The target is an HNH endonuclease from Microthrixaceae, possibly just one domain of it, and the binder is a nanobody of 121 residues. Residues are numbered sequentially along each chain as shown, not by an antibody scheme.

Target sequence: MAMETLSEAMTRLERDGYTESVAAHDDGLLHCSGCDAVCDPHDLTIDEVVRFEGDSNPDDEAVLFALNCGEHKSLYAVAFGPDTPPNDVAAVRALTKRHRDG

Starting nanobody: QVQLQESGGGLVQAGGSLRLSCAASGRTIFIRAMGWFRQAPGKEREFVAAIDTTGGRTNYADSVKGRFTISRDNAKNTVYLQMNSLKPEDTAVYYCAASLVASARKFYDYWGQGTQVTVSS

Predicted complex (target, then binder):
């Protein structure tokens, strides 16, 4: 049985209405790539988290978040490792701390 | 779902310059990074350069630092690789690639057809 890839997960979630894409900016917020929406990682709902292992380096992982930020259902994809951009590190920290502890 | 088209390859003398272009089309709003890889005859494909779509963070292979510059035109969903001070060992097929994550060298799901760069001595 083949494991779901990152692109397959994004396609599945897009069919479920997660049609926006967000990226972490230096203001600590998640900005929509194709719209004007801005989401606070401290103040949103995580509907799904999917994790992916890197093919060649066990220290590399990717995570896909399906987020609900008011009226916007969006996808946020992050790669973990030594090269992870600082803005993404901060955003993931905010997402996981806020939602892990409740 | 993402299509990548390279252009700008060709033949150039050592010490010369070339500029490669890669245009992305399709579901481009999910692309977090674009980059260039190359494969010389008899060698494995290797990373050359990448640029994030947010903030413009760049990464370069050591063999090209100071000689190659990657840039992105946000309005056109196009990345460029400016290659200066070219050497015969830069001869390869150059592939454009796109990633759904802001990763320097990994998680590239989409690939172009490649463009040949030949540097004569």
């Amino acid at each position: 049985m083949a494991m779901e890839t990152l692109s397959e997960a994004m396609t599945r979630l897009e069919r479920d209405g997660y049609t926006e894409s967000v990226a972490a900016h230096d203001d600590g917020l998640l900005h929509c790539s194709g719209c004007d929406a801005v989401c606070d990682p401290h103040d949103l709902t995580i509907d799904e988290v999917v994790r992916f292992e890197g093919d060649s380096n066990p220290d590399d992982e990717a995570v896909l978040f399906a987020l609900n930020c008011g009226e916007h259902k969006s996808l946020y994809a992050v790669a973990f490792g030594p090269d992870t951009p600082p803005n993404d590190v901060a955003a993931v920290r905010a997402l996981t701390k806020r939602h892990r502890d409740g | 779902q993402v299509q990548l088209q390279e252009s700008g390859g060709g033949l150039v003398q050592a010490g010369g310059s070339l500029r490669l272009s890669c245009a992305a089309s399709g579901r481009t709003i999910f692309i977090r990074a674009m980059g260039w890889f190359r494969q010389a005859p008899g060698k494995e494909r290797e990373f050359v350069a990448a640029i994030d779509t947010t903030g413009g963070r760049t990464n370069y292979a050591d063999s090209v630092k100071g000689r190659f510059t990657i840039s992105r035109d946000n309005a056109k969903n196009t990345v460029y690789l400016q290659m200066n001070s070219l050497k015969p060992e830069d001869t390869a097929v150059y592939y454009c690639a796109a990633s759904l994550v802001a990763s320097a060298r990994k998680f590239y799901d989409y690939w172009g057809q490649g463009t040949q760069v030949t540097v004569s001595s």

The starting design sits on the target with its first and third CDR loops doing most of the work. In CDR1, Arg27 forms a salt bridge with target Glu14, Phe30 lies against target Met10, Glu20, Ser21 and Leu75, and Arg32 pairs with target Asp88. In CDR3, Leu100 covers target Leu6, Ser7 and Met10, Val101 nestles against target Ala77, Val78 and Ala79, Lys106 pairs with target Asp60, and Phe107 lies over target Gly54 to Ala79. CDR2 adds Thr54, near target Ala23 and His25, and Arg57, at target Asp83.

Structures and binding outcomes alike are a model's reasonable guesses, not laboratory measurements. Each step below is compared with the parent, the best design so far.

Step 1: Phe30 to Tyr, Arg57 to Gly, Leu100 to Gly

Does the trio Phe30 to Tyr (CDR1), Arg57 to Gly (CDR2) and Leu100 to Gly (CDR3) give the binder better affinity for the target than the parent has?

Prediction: No, about equal affinity, so the parent stays. Tyr30 keeps target Met10, Ser21 and Leu75 and adds hydrogen bonds to target Glu14 and the backbone of target Tyr18. Against that, Gly57 loses target Asp83, and Gly100 gives up nearly all of Leu100's contact with target Leu6, Ser7 and Met10. The new polar bonds may roughly offset the lost side chains.

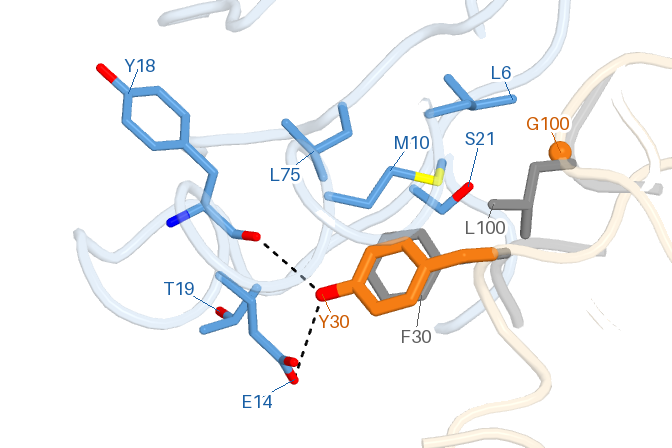
Phe30 to Tyr and Leu100 to Gly, old side chains gray and new ones orange, near target residues (blue) including Met10, Glu14, Tyr18 and Leu6. Dashes in these pictures mark polar contacts in a single prediction; some don't hold up in repeat predictions, and the text doesn't count them.

Step 2: Ile29 to Pro, Phe30 to Leu, Leu100 to Ile

Do Ile29 to Pro and Phe30 to Leu in CDR1, with Leu100 to Ile in CDR3, improve complementarity at the interface?

Prediction: No, binding worsens, and the parent stays. In the parent, Ile29 makes a backbone hydrogen bond to target Ser21, Phe30 lies against target Met10 and Leu75, and Leu100 covers target Leu6, Ser7 and Met10. The model cannot place the variant reliably, so its new contacts are unknown. Proline restricts the backbone and may disturb CDR1, but the three swaps are not separated.

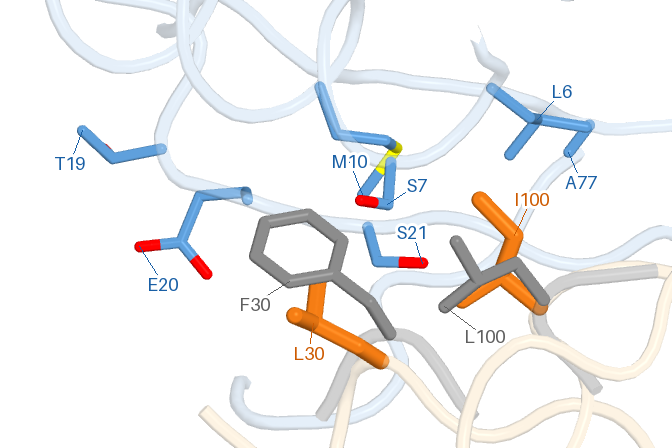
Phe30 to Leu and Leu100 to Ile, near target Leu6, Ser7, Met10, Glu20 and Ser21.

Step 3: Ser103 to Tyr, Lys106 to Arg

Are Ser103 to Tyr and Lys106 to Arg, both in CDR3, harmful or helpful?

Prediction: Harmful, apparently; the modelled binding is worse and the parent stays. Ser103 has only a faint contact with target Ala79, while Lys106 holds a salt bridge with target Asp60. Arginine keeps the positive charge, so the chemistry at 106 gives no obvious reason for the drop. The variant's position on the target is uncertain, and the contacts leave the result unexplained.

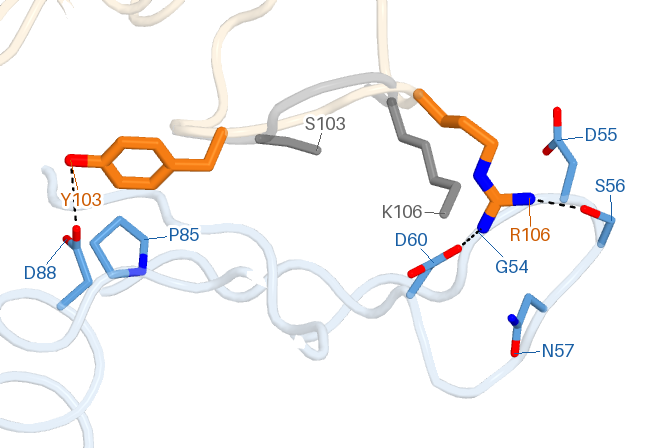
Lys106 to Arg and Ser103 to Tyr, near target Gly54, Asp55, Asp60, Pro85 and Asp88.

Step 4: Leu100 to Asp, Val101 to Leu, Tyr110 to Ile

Does the variant with Leu100 to Asp, Val101 to Leu and Tyr110 to Ile, all in CDR3, hold on to the target more tightly?

Prediction: Seemingly not; its grip loosens, and by a large margin. The parent stays. Leu100 covers target Leu6, Ser7 and Met10, Val101 fits against target Ala77, Val78 and Ala79, and Tyr110 merely grazes target Ser7. No trustworthy placement emerges for the variant. A charged aspartate probably suits the greasy surface of Leu6 and Met10 poorly, though the other swaps may contribute.

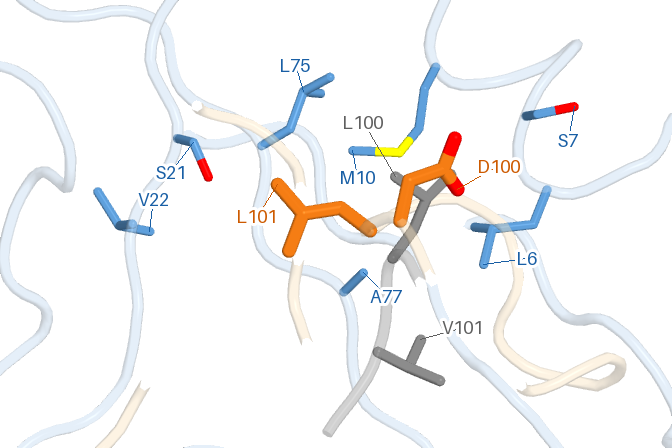
Val101 to Leu and Leu100 to Asp, laid onto the parent's pose, near target Leu6, Ser7, Met10, Val22 and Ala77.

Step 5: Arg27 to Tyr, Val101 to Ile

Would Arg27 to Tyr in CDR1 and Val101 to Ile in CDR3 help or hurt the interaction with the target?

Prediction: Hurt, and badly; the parent stays. Arg27 has a salt bridge with target Glu14 and a hydrogen bond to target Thr11, while Val101 sits against target Ala77, Val78 and Ala79. How the variant docks is left unresolved. Tyrosine has no positive charge to offer Glu14, a likely part of the loss, but the slightly larger isoleucine cannot be cleared.

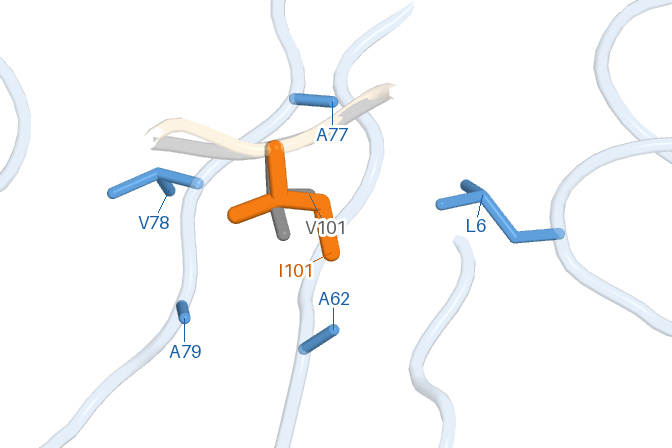
Val101 to Ile, near target Leu6, Ala62, Ala77, Val78 and Ala79.

Step 6: Arg27 to Lys, Thr54 to Val, Lys106 to Arg

What do Arg27 to Lys (CDR1), Thr54 to Val (CDR2) and Lys106 to Arg (CDR3) do to affinity for the target?

Prediction: They raise it, and all three swaps carry forward into a new parent. Lys27 keeps the salt bridge with target Glu14 but drops the bond to target Thr11. Arg106 keeps the salt bridge with target Asp60. Val54 touches target Ala23 and His25 more lightly than Thr54 does. Both key charges survive, yet the listed contacts do not show where the improvement comes from.

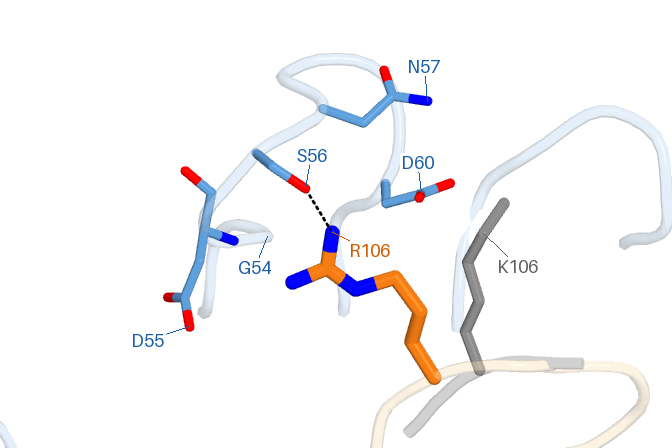
Lys106 to Arg, near target Gly54, Asp55, Ser56, Asn57 and Asp60.

Step 7: Ser103 to Tyr, Ala104 to Leu, Phe107 to Trp

Do Ser103 to Tyr, Ala104 to Leu and Phe107 to Trp, all in CDR3, give the binder better affinity than the parent has?

Prediction: Yes, better affinity, and all three swaps join the parent. Ser103 now bonds to the backbone of target Asp83; Tyr103 instead spreads over target Ala79, Gly81, Asp83 and Thr84. Phe107 reaches only target Glu61 and Ala62, whereas Trp107 also covers Phe52, Gly54, Asp60 and Ala79. Leu104 has no steady contact. The larger aromatic surfaces plausibly account for the gain, despite small losses at Ile29, Arg57 and Ala102.

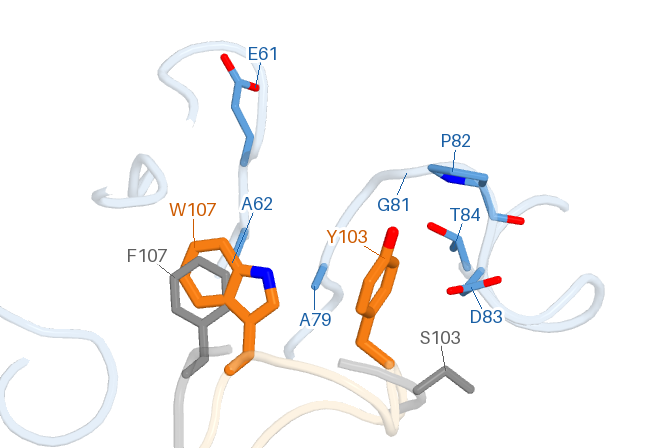
Phe107 to Trp and Ser103 to Tyr, near target Glu61, Ala62, Ala79, Gly81, Asp83 and Thr84.

Step 8: Ile29 to Leu, Tyr103 to Arg

Do Ile29 to Leu in CDR1 and Tyr103 to Arg in CDR3 improve complementarity at the interface?

Prediction: No, binding worsens, and the parent stays. Leu29 keeps the backbone hydrogen bond to target Ser21. Arg103 bonds to the backbones of target Asp60 and Glu61 but leaves Gly81, Asp83 and Thr84, while Trp107 loses target Phe52 and Glu61. The new hydrogen bonds seemingly fail to repay the lost aromatic coverage.

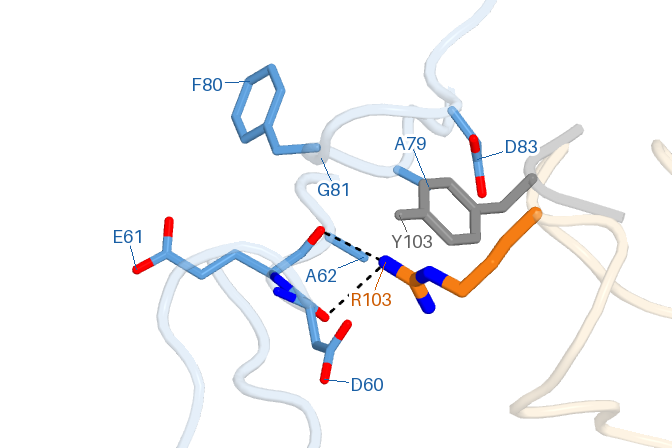
Tyr103 to Arg, near target Asp60, Glu61, Ala79, Gly81 and Asp83.

Step 9: Arg57 to Asp, Arg106 to Ile, Tyr110 to Phe

Are Arg57 to Asp in CDR2, with Arg106 to Ile and Tyr110 to Phe in CDR3, harmful or helpful?

Prediction: Harmful, apparently, with a large expected loss; the parent stays. Asp57 leaves target Pro85, which Arg57 touches. Ile106 only brushes target Asp60, where Arg106 makes a salt bridge. Phe110 stays as marginal at target Ser7 as Tyr110 is. An uncharged side chain cannot pair with Asp60, which probably matters here, though the swaps are not tested apart.

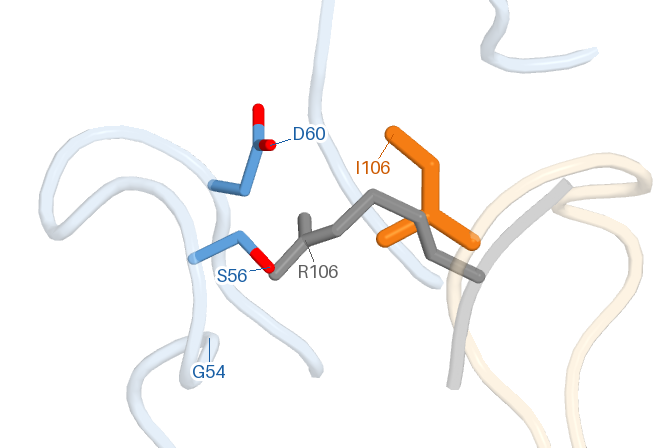
Arg106 to Ile, near target Gly54, Ser56 and Asp60.

Step 10: Phe30 to Gln, Arg106 to Leu, Tyr110 to Ile

Does the variant with Phe30 to Gln in CDR1, and Arg106 to Leu and Tyr110 to Ile in CDR3, hold on to the target more tightly?

Prediction: Seemingly not; its grip loosens, and the parent stays. Phe30 lies against target Met10, Thr19, Glu20, Ser21 and Leu75, but Gln30 retains only Met10. Leu106 loses the salt bridge with target Asp60, and Ile110 drops a faint touch on target Ser7. Losing an aromatic contact and a charge pair together is a reasonable explanation.

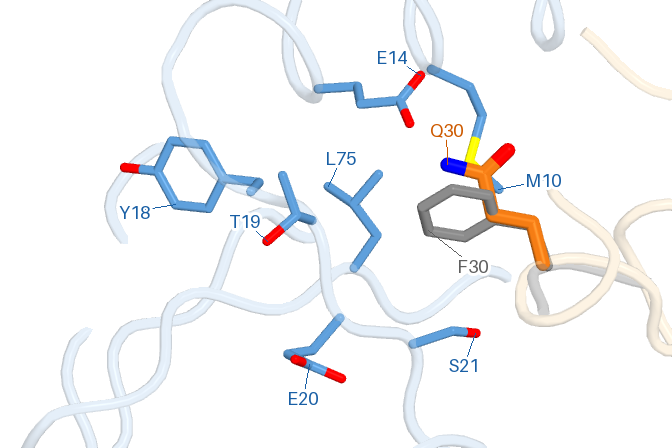
Phe30 to Gln, near target Met10, Thr19, Glu20, Ser21 and Leu75.

Step 11: Lys27 to Tyr, Arg32 to Lys, Val101 to Pro

Would Lys27 to Tyr and Arg32 to Lys in CDR1, with Val101 to Pro in CDR3, help or hurt the interaction with the target?

Prediction: Hurt, by a large margin; the parent stays. Lys27 pairs with target Glu14, Arg32 with target Asp88, and Val101 fits against target Ala77, Val78 and Ala79. The variant has no dependable modelled contacts. Tyr27 again removes the charge facing Glu14, a likely contributor, but the share due to each swap is unknown.

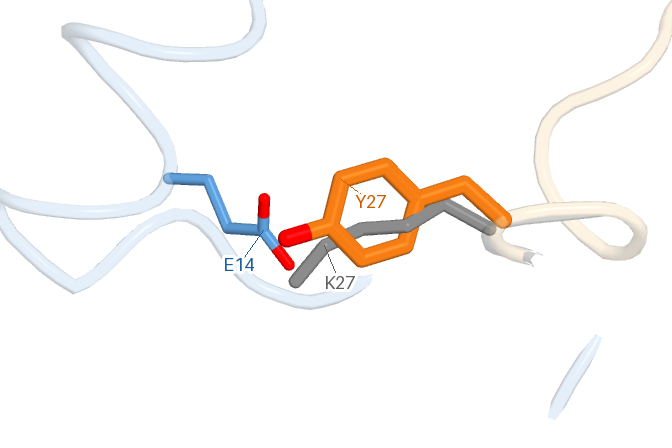
Lys27 to Tyr, laid onto the parent's pose, near target Glu14.

Step 12: Ile29 to Leu, Arg32 to Tyr, Ala102 to Ile

What do Ile29 to Leu and Arg32 to Tyr in CDR1, and Ala102 to Ile in CDR3, do to affinity for the target?

Prediction: They lower it greatly, and the parent stays. Ile29 bonds through its backbone to target Ser21, Arg32 forms a salt bridge with target Asp88 and rests on target Ala23, and Ala102 skims target Pro85 and Asp88. The model is unsure where the variant sits. Tyr32 removes a positive charge from an acidic neighborhood, which may be part of the cost.

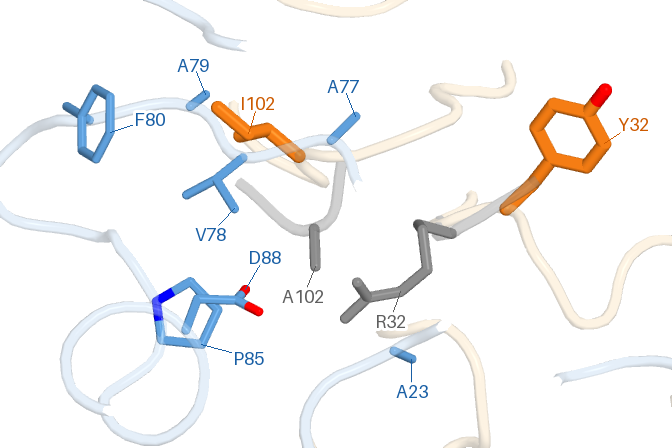
Ala102 to Ile and Arg32 to Tyr, laid onto the parent's pose, near target Ala23, Ala77, Pro85 and Asp88.

Step 13: Phe30 to Leu, Leu100 to Ile, Tyr103 to Phe

Do Phe30 to Leu in CDR1, with Leu100 to Ile and Tyr103 to Phe in CDR3, give the binder better affinity than the parent has?

Prediction: No, much poorer affinity; the parent stays. Ile100 keeps target Leu6, Ser7 and Met10. Leu30, however, keeps only target Met10, and Phe103 shifts to target Asp60, Ala79 and Phe80, leaving Gly81, Asp83 and Thr84. The smaller, non-aromatic Leu30 probably covers too little, but the shift at 103 may matter as well.

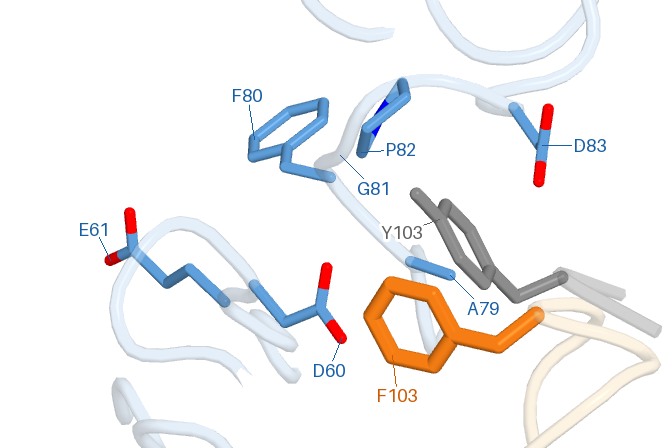
Tyr103 to Phe, near target Asp60, Ala79, Phe80, Gly81 and Asp83.

Step 14: Arg32 to Tyr, Tyr103 to Gly, Tyr110 to His

Do Arg32 to Tyr in CDR1, and Tyr103 to Gly and Tyr110 to His in CDR3, improve complementarity at the interface?

Prediction: No, binding worsens greatly, and the parent stays. Arg32 pairs with target Asp88, Tyr103 covers target Ala79, Gly81, Asp83 and Thr84, and Tyr110 has only a slight contact with target Ser7. The variant's contacts cannot be read with confidence. Glycine has no side chain to replace Tyr103's coverage, a plausible cause alongside the lost charge at 32.

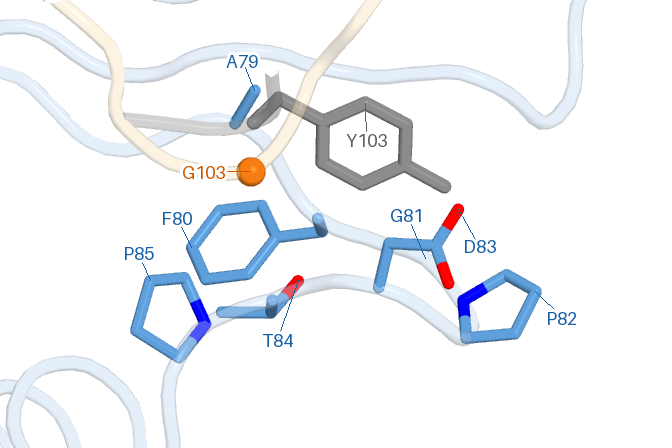
Tyr103 to Gly, laid onto the parent's pose, near target Ala79, Gly81, Asp83 and Thr84.

Step 15: Arg57 to Gly, Trp107 to Tyr

Are Arg57 to Gly in CDR2 and Trp107 to Tyr in CDR3 harmful or helpful?

Prediction: Harmful, apparently, and strongly so; the parent stays. Gly57 loses target Pro85. Tyr107 gains hydrogen bonds to the backbones of target Asp60 and Glu61, but no longer rests against target Phe52, Gly54 or Ala62, which Trp107 covers. The smaller ring probably fills this site less well, though Gly57 may add to the loss.

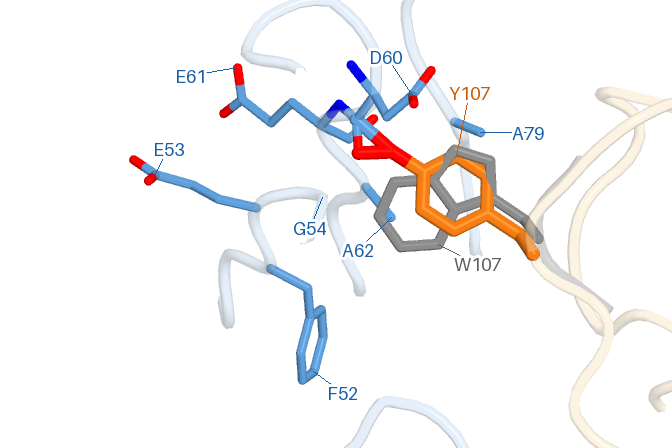
Trp107 to Tyr, near target Phe52, Gly54, Asp60, Glu61, Ala62 and Ala79.

Step 16: Arg32 to Lys, Asp52 to Ser

Does the variant with Arg32 to Lys in CDR1 and Asp52 to Ser in CDR2 hold on to the target more tightly?

Prediction: Seemingly yes, and both swaps carry forward. Lys32 gives up the salt bridge with target Asp88, keeps target Ala23 and gains a hydrogen bond to the backbone of target Val22. Neither Asp52 nor Ser52 has a steady target contact. The new bond may help, but the contacts do not settle which swap brings the gain.

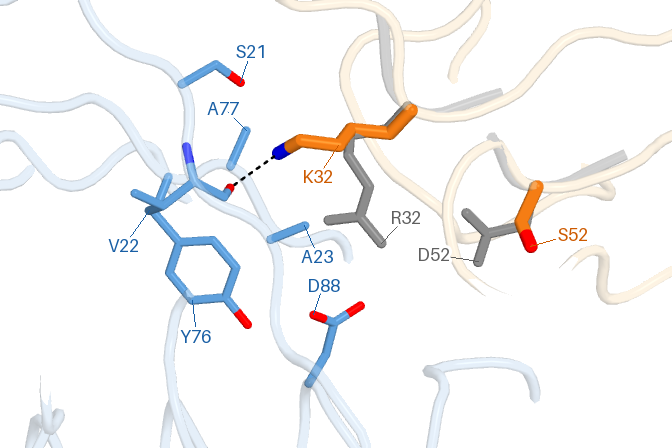
Arg32 to Lys and Asp52 to Ser, near target Val22, Ala23, Tyr76 and Asp88.

The last variant is the overall best, predicted to bind far better than the starting design. It carries Lys27, Lys32, Ser52, Val54, Tyr103, Leu104, Arg106 and Trp107.

Final nanobody: QVQLQESGGGLVQAGGSLRLSCAASGKTIFIKAMGWFRQAPGKEREFVAAISTVGGRTNYADSVKGRFTISRDNAKNTVYLQMNSLKPEDTAVYYCAASLVAYLRRWYDYWGQGTQVTVSS

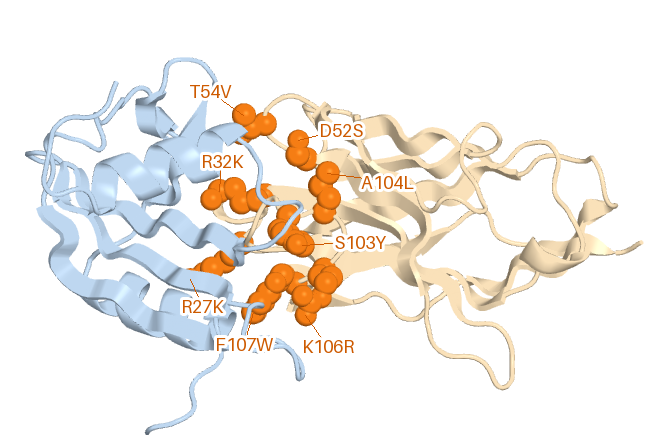
The whole final complex, target pale blue and binder pale orange, with the side chains that differ from the start as orange spheres.

What this target wants from a binder

The predictions favor positive charge at two binder positions: 27, facing target Glu14, and 106, facing target Asp60. Lysine or arginine can serve at either, while uncharged replacements appear only in weaker variants. Position 32 also seems to favor a positive charge, with lysine in the best design; tyrosine there accompanies large losses.

They also favor broad aromatic side chains: Phe30 over target Met10 and Leu75, Tyr103 along target Ala79 to Thr84, and Trp107 across target Phe52 to Ala79. Tyr30 is a possible alternative, having come out level in mixed company. Tyr103 belongs to both a losing and a winning combination, so its value seems to depend on its surroundings.

Leu100 and Val101 fill greasy patches and are best left alone. Aspartate at 100 looks risky, and every replacement tried at 101 falls in a weaker variant. Ile29 is also safest kept, since proline and leucine both appear only in losing sets. Arg57 is less clear: glycine there is in one level result and one poor one.

Most swaps were tried together, so these are leanings, not isolated effects.